# Residue replacements in a nanobody designed against a TusA family sulfurtransferase

The target is a sulfurtransferase TusA family protein from an Actinomycetota bacterium.

Target sequence: MSQSSEAEEVVIDARGLVCPHPVIALAQAANRAEPGSRLVLLADDPVATTDVPAWCRMREAQLLEVDRRPDHWRFVVSTTRPEGR

Starting nanobody, numbered sequentially along the chain: EVQLVESGGGLVQPGGSLRLSCAASGVDTSNSIMGWFRQAPGKGREFVATHTILLGSVRTNYADSVKGRFTISRDNAGNSVYLQMNSLRAEDTAVYYCLFFTFEINPDYDDDDYWGQGTQVTVSS

The predicted pose of the binder on its target:
Amino acid sequence: MSQSSEAEEVVIDARGLVCPHPVIALAQAANRAEPGSRLVLLADDPVATTDVPAWCRMREAQLLEVDRRPDHWRFVVSTTRPEGR
Amino acid sequence: EVQLVESGGGLVQPGGSLRLSCAASGVDTSNSIMGWFRQAPGKGREFVATHTILLGSVRTNYADSVKGRFTISRDNAGNSVYLQMNSLRAEDTAVYYCLFFTFEINPDYDDDDYWGQGTQVTVSS
């Protein structure tokens, strides 16, 4: 699996899963990703709309987008903050 | 290091009660989810109940199959989670696993989620 070029987009499909699985899947993907990678979490459990922003705040990850779709939410997360240490 | 120690399983008749405990050590339990999953023979692991502390709020969630019969709680320090299981049925027979997940950076050495070794609950007439 080639992962060493520029920032990559990793899709985590957690639709159909309930708390705590979507936030666990996000955390596990972040642990494997290169710094600066974009992580795209798909989730339909509304608890993710609370847990994902909180996770990002506490892990100093950047929550780039929150898109509401008819049957799920799409969260775009970067594992490296562009500034502010 | 994070360690989870489960206890309280056993053999019980239908309609009976058991109380499971999970003691966590090496953890900061602020902003965390603790809970229980179970696995019956030949089946996948399924959600039972969670207790979430997040940004000063507490939230509990239950699988539909256990609502009204099971109650999850934590002690005041947040290091132990309990599952009070009442009105037990044969379909509750399973190995019950404790989960710990943290929203915070914990520098020990594991991932963000940790699972206990399991405790057997057997409901048999």
């Amino acid at each position: 699996m080639s992962q060493s070029s520029e920032a990559e987009e990793v899709v985590i499909d957690a639709r159909g899963l309930v708390c705590p699985h979507p936030v666990i899947a996000l955390a596990q993907a972040a642990n494997r990703a290169e710094p600066g990678s974009r992580l795209v979490l798909l989730a339909d459990d509304p608890v993710a709309t609370t847990d994902v922003p909180a996770w990002c705040r506490m892990r100093e990850a950047q929550l780039l987008e929150v898109d509401r779709r008819p049957d799920h939410w799409r969260f775009v997360v970067s594992t490296t903050r562009p500034e502010g240490r | 290091e994070v360690q989870l120690v489960e206890s309280g399983g056993g053999l019980v008749q239908p309609g009976g009660s058991l109380r499971l405990s999970c003691a966590a050590s090496g953890v900061d339990t602020s902003n965390s989810i603790m809970g229980w999953f179970r696995q019956a023979p030949g089946k996948g692991r399924e959600f039972v109940a969670t207790h979430t502390i997040l940004l000063g709020s507490v939230r509990t969630n239950y699988a539909d199959s256990v609502k009204g019969r099971f109650t999850i709680s934590r002690d005041n320090a947040g290091n132990s989670v309990y599952l009070q299981m009442n009105s037990l049925r044969a379909e509750d027979t399973a190995v019950y696993y404790c989960l710990f997940f943290t929203f915070e950076i914990n520098p020990d050495y594991d991932d963000d989620d940790y699972w206990g070794q399991g405790t057997q609950v057997t409901v048999s007439s």

All structures and binding changes are computed predictions, not measurements.

Variant 1. I33V/F101R seems to diminish predicted affinity sharply relative to the starting design, which remains the current lead. Binder I33 in CDR1 rests against target P20, and F101 in CDR3 covers target V23, I24 and A27. The variant cannot be placed reliably. A charged arginine probably suits this nonpolar helical patch poorly, although the shorter valine may contribute.

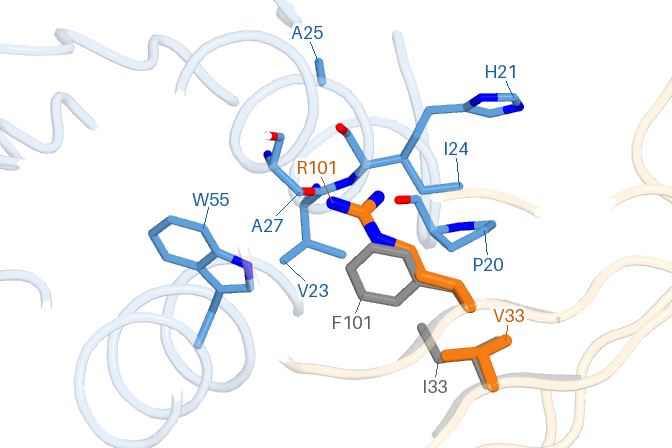
F101R/I33V overlaid on the starting pose near target P20, V23, I24 and A27, with old side chains gray, new ones orange and target residues blue. The close-ups each come from a single predicted structure, whose polar contacts are dashed; only those that persist from model to model count as bonds in the text.

Variant 2. If I33L/L55K is made, the current lead is predicted to remain much the better binder. Binder L55 in CDR2 lies against target M58, so lysine introduces charge at a hydrophobic contact, while leucine reshapes the side chain facing target P20. No dependable binding mode emerges, and either replacement could be responsible.

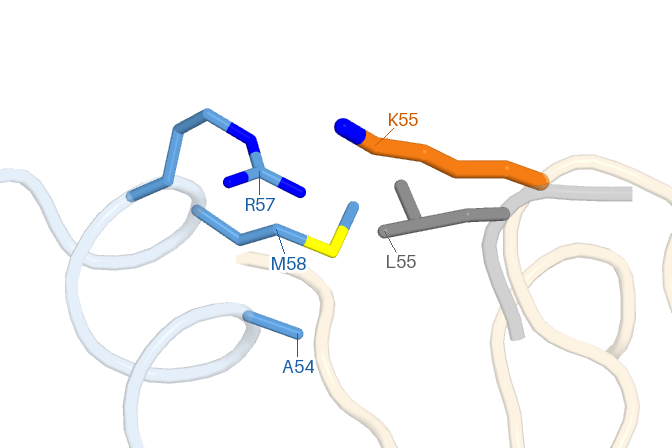
L55K beside target A54, R57 and M58.

Variant 3. The predicted effect of F103V/D113S on affinity is strongly detrimental. In CDR3, binder F103 contacts target D51 and W55, while D113 touches target I24 and hydrogen-bonds to Q28. The smaller side chains may leave these surfaces uncovered, but the variant's placement is too uncertain to tell.

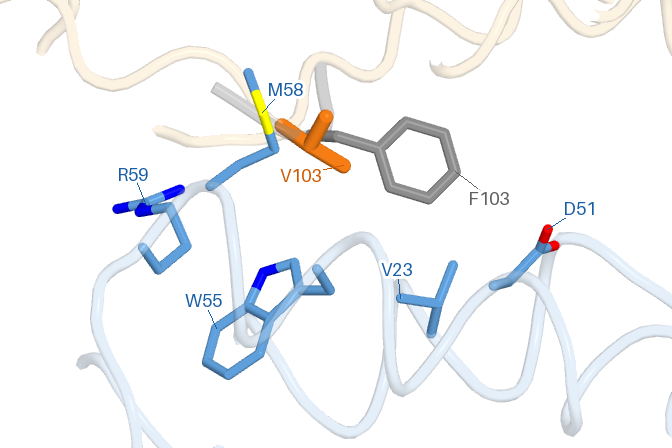
F103V near target V23, D51 and W55.

Variant 4. L54R/R59Y appears to reduce modelled affinity greatly. In CDR2, binder L54 sits against target D51 and A54, and binder R59 contacts target V47 and forms a salt bridge with D51. No reliable complex is obtained. Tyrosine cannot form that bridge, and an arginine at position 54 apparently does not compensate.

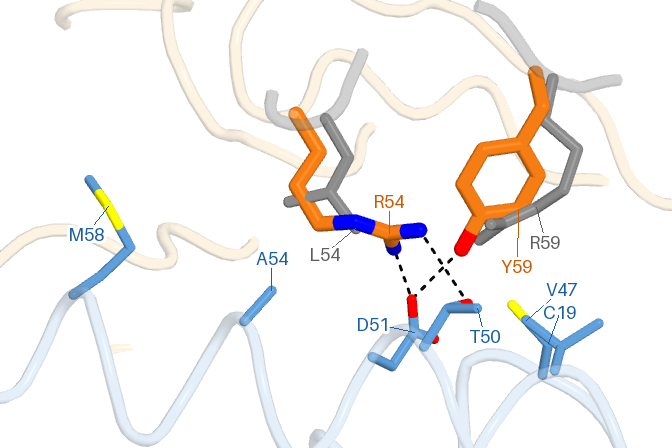
L54R/R59Y near target V47, D51 and A54.

Variant 5. With L54W/F103Y, the current lead is expected to stay the better binder. Binder W54 contacts target A54 and M58 instead of D51 and A54, and binder L55 loses M58, suggesting crowding by the large ring. Binder Y103 gains a hydrogen bond to target D51 but loses the backbone hydrogen bond to target R59. Binder D112 also switches its hydrogen bond from target N31 to W55.

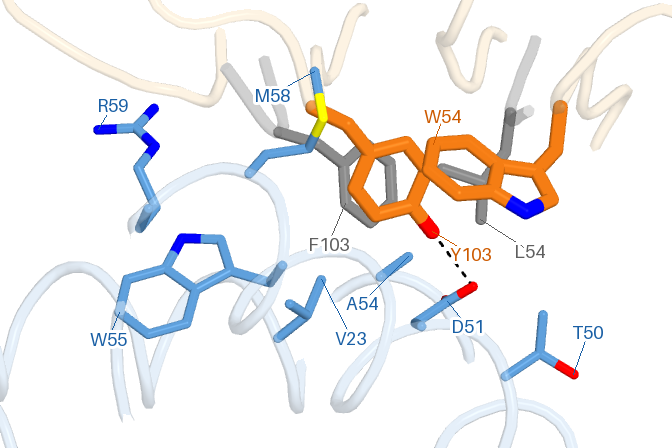
F103Y/L54W among target D51, A54, W55, M58 and R59.

Variant 6. The computed effect of L55V/L99S is a large loss of affinity. The original leucines contact target M58 and I24, respectively. Shorter valine and small, polar serine plausibly weaken this hydrophobic packing, although the variant has no trustworthy placement to inspect.

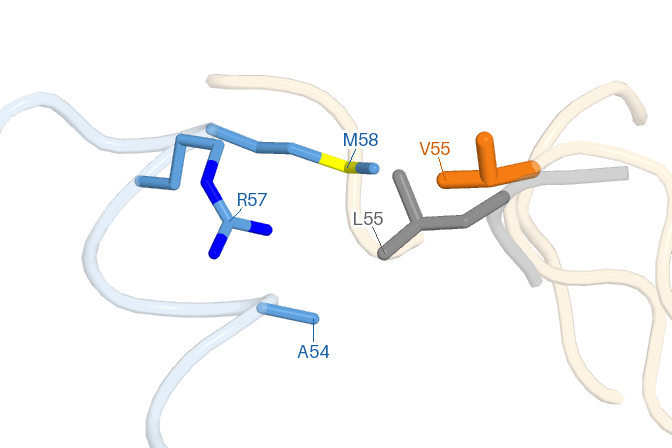
L55V overlaid on the earlier pose beside target A54, R57 and M58.

Variant 7. N31I/L55F seems to lower predicted affinity substantially. Binder N31 in CDR1 and L55 both meet target M58 in the current lead, whereas the variant's position on the target is unresolved. Both new side chains are hydrophobic, so shape may matter here as well as nonpolar character.

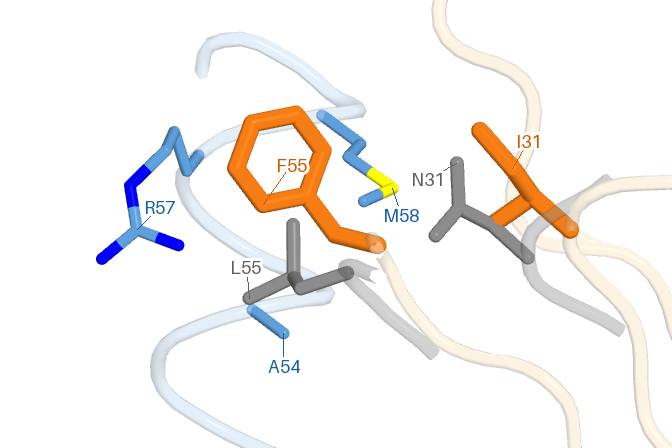
L55F/N31I overlaid on the earlier pose near target A54, R57 and M58.

Variant 8. If I105P/D113L is introduced, the current lead is predicted to be outperformed, and both replacements are carried forward. In CDR3, P105 keeps the isoleucine's contact with target R59 and adds target M58. Binder L113 stays against target I24 but gives up the hydrogen bond to Q28. Proline may steady the loop and leucine may suit nonpolar I24 better than aspartate does, but their contributions cannot be separated.

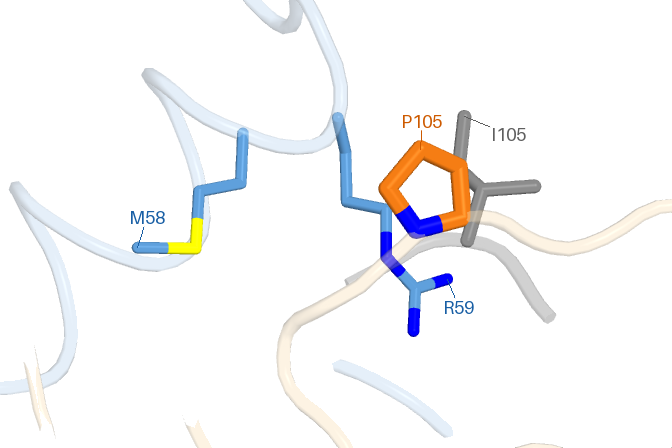
I105P beside target M58 and R59.

Variant 9. The expected effect of L54H/R59Y on affinity is severely detrimental relative to the new lead, and no convincing complex forms in the model. Histidine replaces the leucine against target D51 and A54, while tyrosine removes the charge paired with D51. R59Y is shared with variant 4, which points toward the salt bridge, although position 54 changes in both.

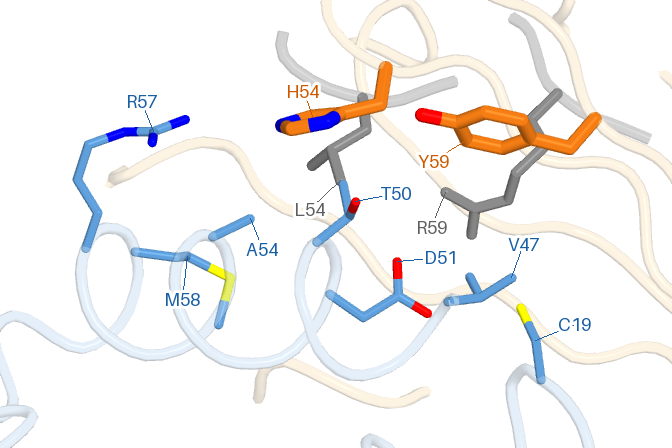
L54H/R59Y near target V47, D51 and A54.

Variant 10. R59K/E104Y appears to weaken predicted binding markedly. Binder K59 retains the contact with target V47 but loses the salt bridge to D51, while Y104 preserves the backbone hydrogen bond to target R59. Positive charge alone may be insufficient without arginine's reach and geometry, though a cost from the tyrosine cannot be excluded.

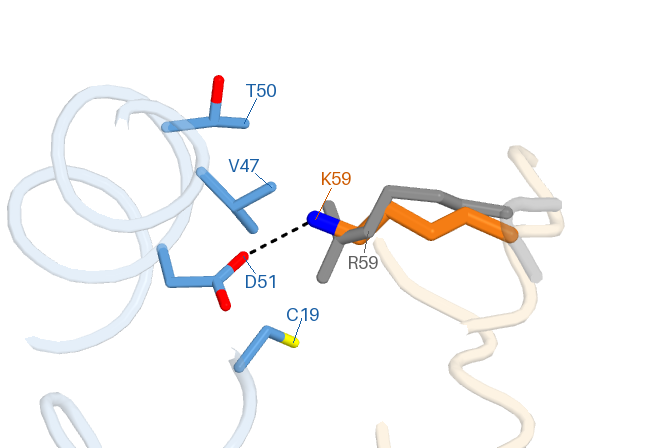
R59K near target V47, T50 and D51.

Variant 11. With L55S/D112P, the current lead is predicted to bind far better than the variant. Serine loses the leucine's contact with target M58, and proline loses the aspartate's hydrogen bond to target N31 and salt bridge to target R59. The backbone hydrogen bond from binder T102 to target R59 also disappears, as does the contact of binder P105 with M58, suggesting a wider disturbance of CDR3. Binder F47 newly touches target C19.

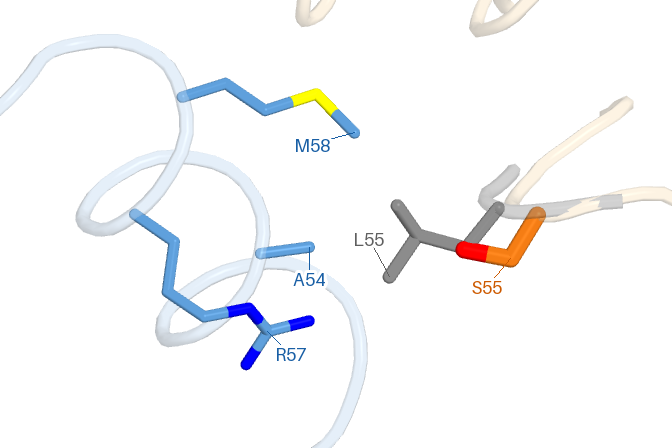
L55S beside target A54, R57 and M58.

Variant 12. The predicted effect of T50A/Y109G on affinity is beneficial, and this variant becomes the current lead. Binder A50 in CDR2 contacts target P20 as the threonine did, and position 109 has no persistent target contact before or after. Binder D112 gains packing against target R59. A subtle adjustment of CDR3 is possible, but the contacts do not clearly explain the gain.

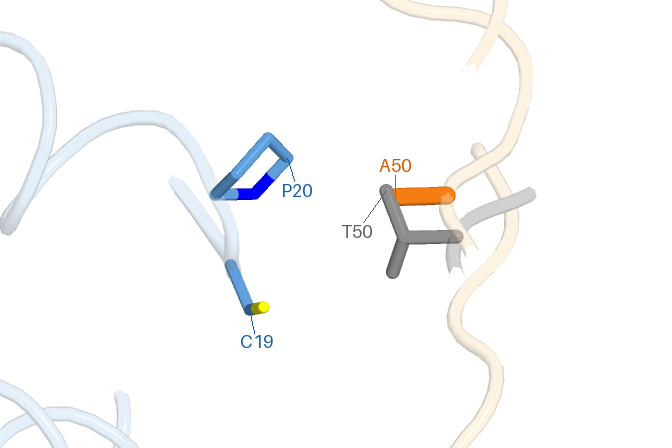
T50A beside target C19 and P20.

Variant 13. L54F/D111Q seems to cut computed affinity steeply. Binder F54 keeps target A54 but trades D51 for M58, while binder L55 loses M58 and binder R59 loses target V47. Position 111, previously without a stable contact, only grazes target N31 and R59. As in variant 5, an aromatic ring at position 54 appears to displace its neighbor.

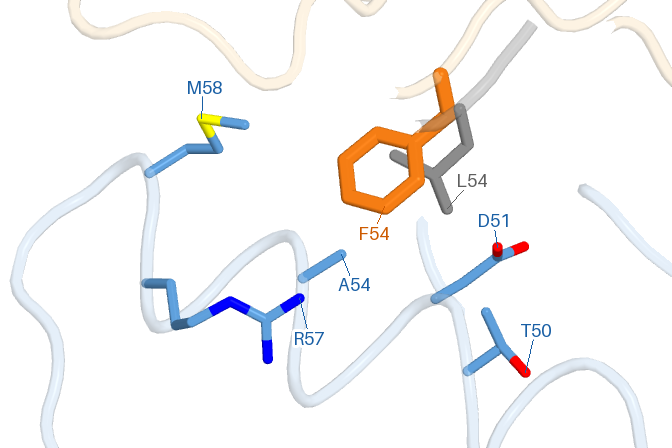
L54F near target D51, A54 and M58.

Variant 14. If L55R/R59Q is made, the current lead is expected to remain by far the stronger binder. Binder R55 leaves target M58 and brushes the like-charged target R57. Binder Q59 lacks the salt bridge to target D51 and scarcely reaches V47, and binder L54 also loses D51. These losses probably outweigh a new contact between binder F101 and target W55.

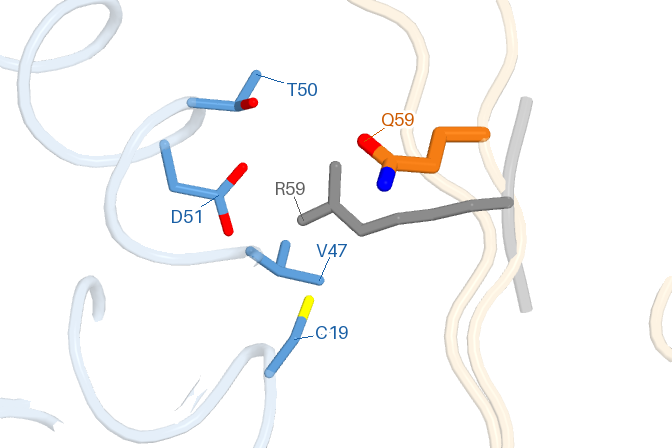
R59Q near target V47, T50 and D51.

Variant 15. S57R/P105E is expected to have essentially no effect on affinity, so the current lead is retained. Binder position 57 makes no lasting target contact with either side chain. Binder E105 exchanges the proline's contact with target M58 for packing against target R59 and a salt bridge to target R81, possibly an even trade.

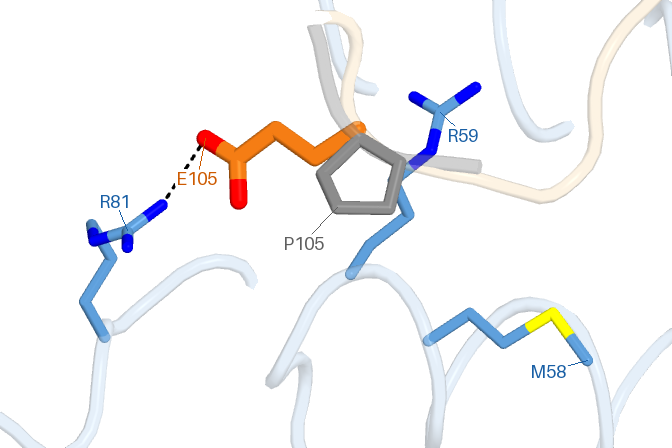
P105E near target M58, R59 and R81.

Variant 16. I33M/L54K appears to diminish predicted affinity greatly. Binder M33 keeps the contact with target P20. Binder K54 stays against target A54, forms a salt bridge with D51 and hydrogen-bonds to target T50, including its backbone. Binder R59 also gains a hydrogen bond to that threonine. These contacts do not explain the loss, although stripping water from lysine may cost more than its new bonds return.

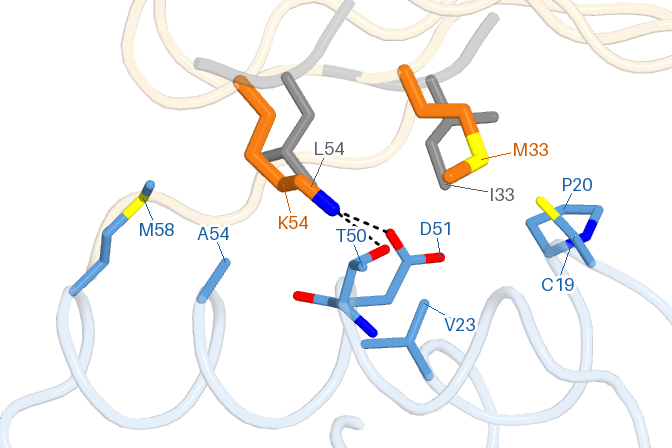
L54K/I33M near target P20, T50, D51 and A54.

The best design overall is variant 12, which carries T50A/I105P/Y109G/D113L. It is predicted to bind far better than the starting nanobody, and its interface is modelled with moderate confidence.

Final sequence: EVQLVESGGGLVQPGGSLRLSCAASGVDTSNSIMGWFRQAPGKGREFVAAHTILLGSVRTNYADSVKGRFTISRDNAGNSVYLQMNSLRAEDTAVYYCLFFTFEPNPDGDDDLYWGQGTQVTVSS

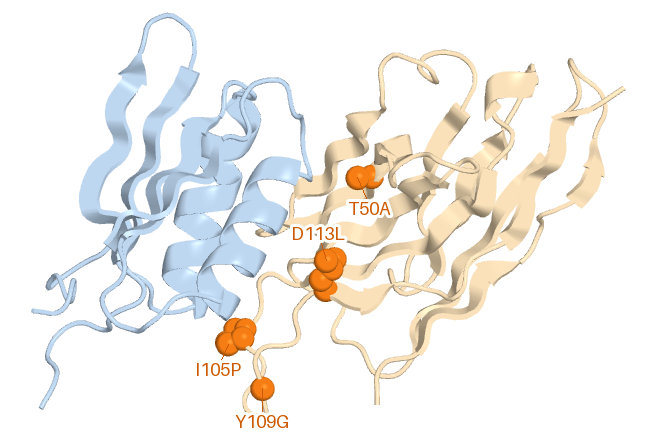
The final complex, with the target pale blue, the binder pale orange and side chains that differ from the start as orange spheres.

The predictions favor a binder that covers the target's nonpolar surfaces closely, although paired replacements make each positional preference an inference. Binder I33 and A50 meet target P20, supported by framework F47 there and F37 at target H21. Phenylalanines at binder positions 101 and 103 cover target V23, I24, A27 and W55, with leucine at 113 beside target I24 and Q28. Leucines at binder positions 54 and 55 fit target A54 and M58, while position 105 accommodates proline or glutamate.

The favored polar contacts are an arginine at binder position 59 paired with target D51, and an aspartate at 112 paired with target R59, which also receives backbone hydrogen bonds from binder residues 102 to 104. The predictions argue against breaking these salt bridges, replacing binder I33, putting charge at 101, shrinking or hydroxylating F103, or exchanging L54 or L55 for aromatic, polar or charged side chains.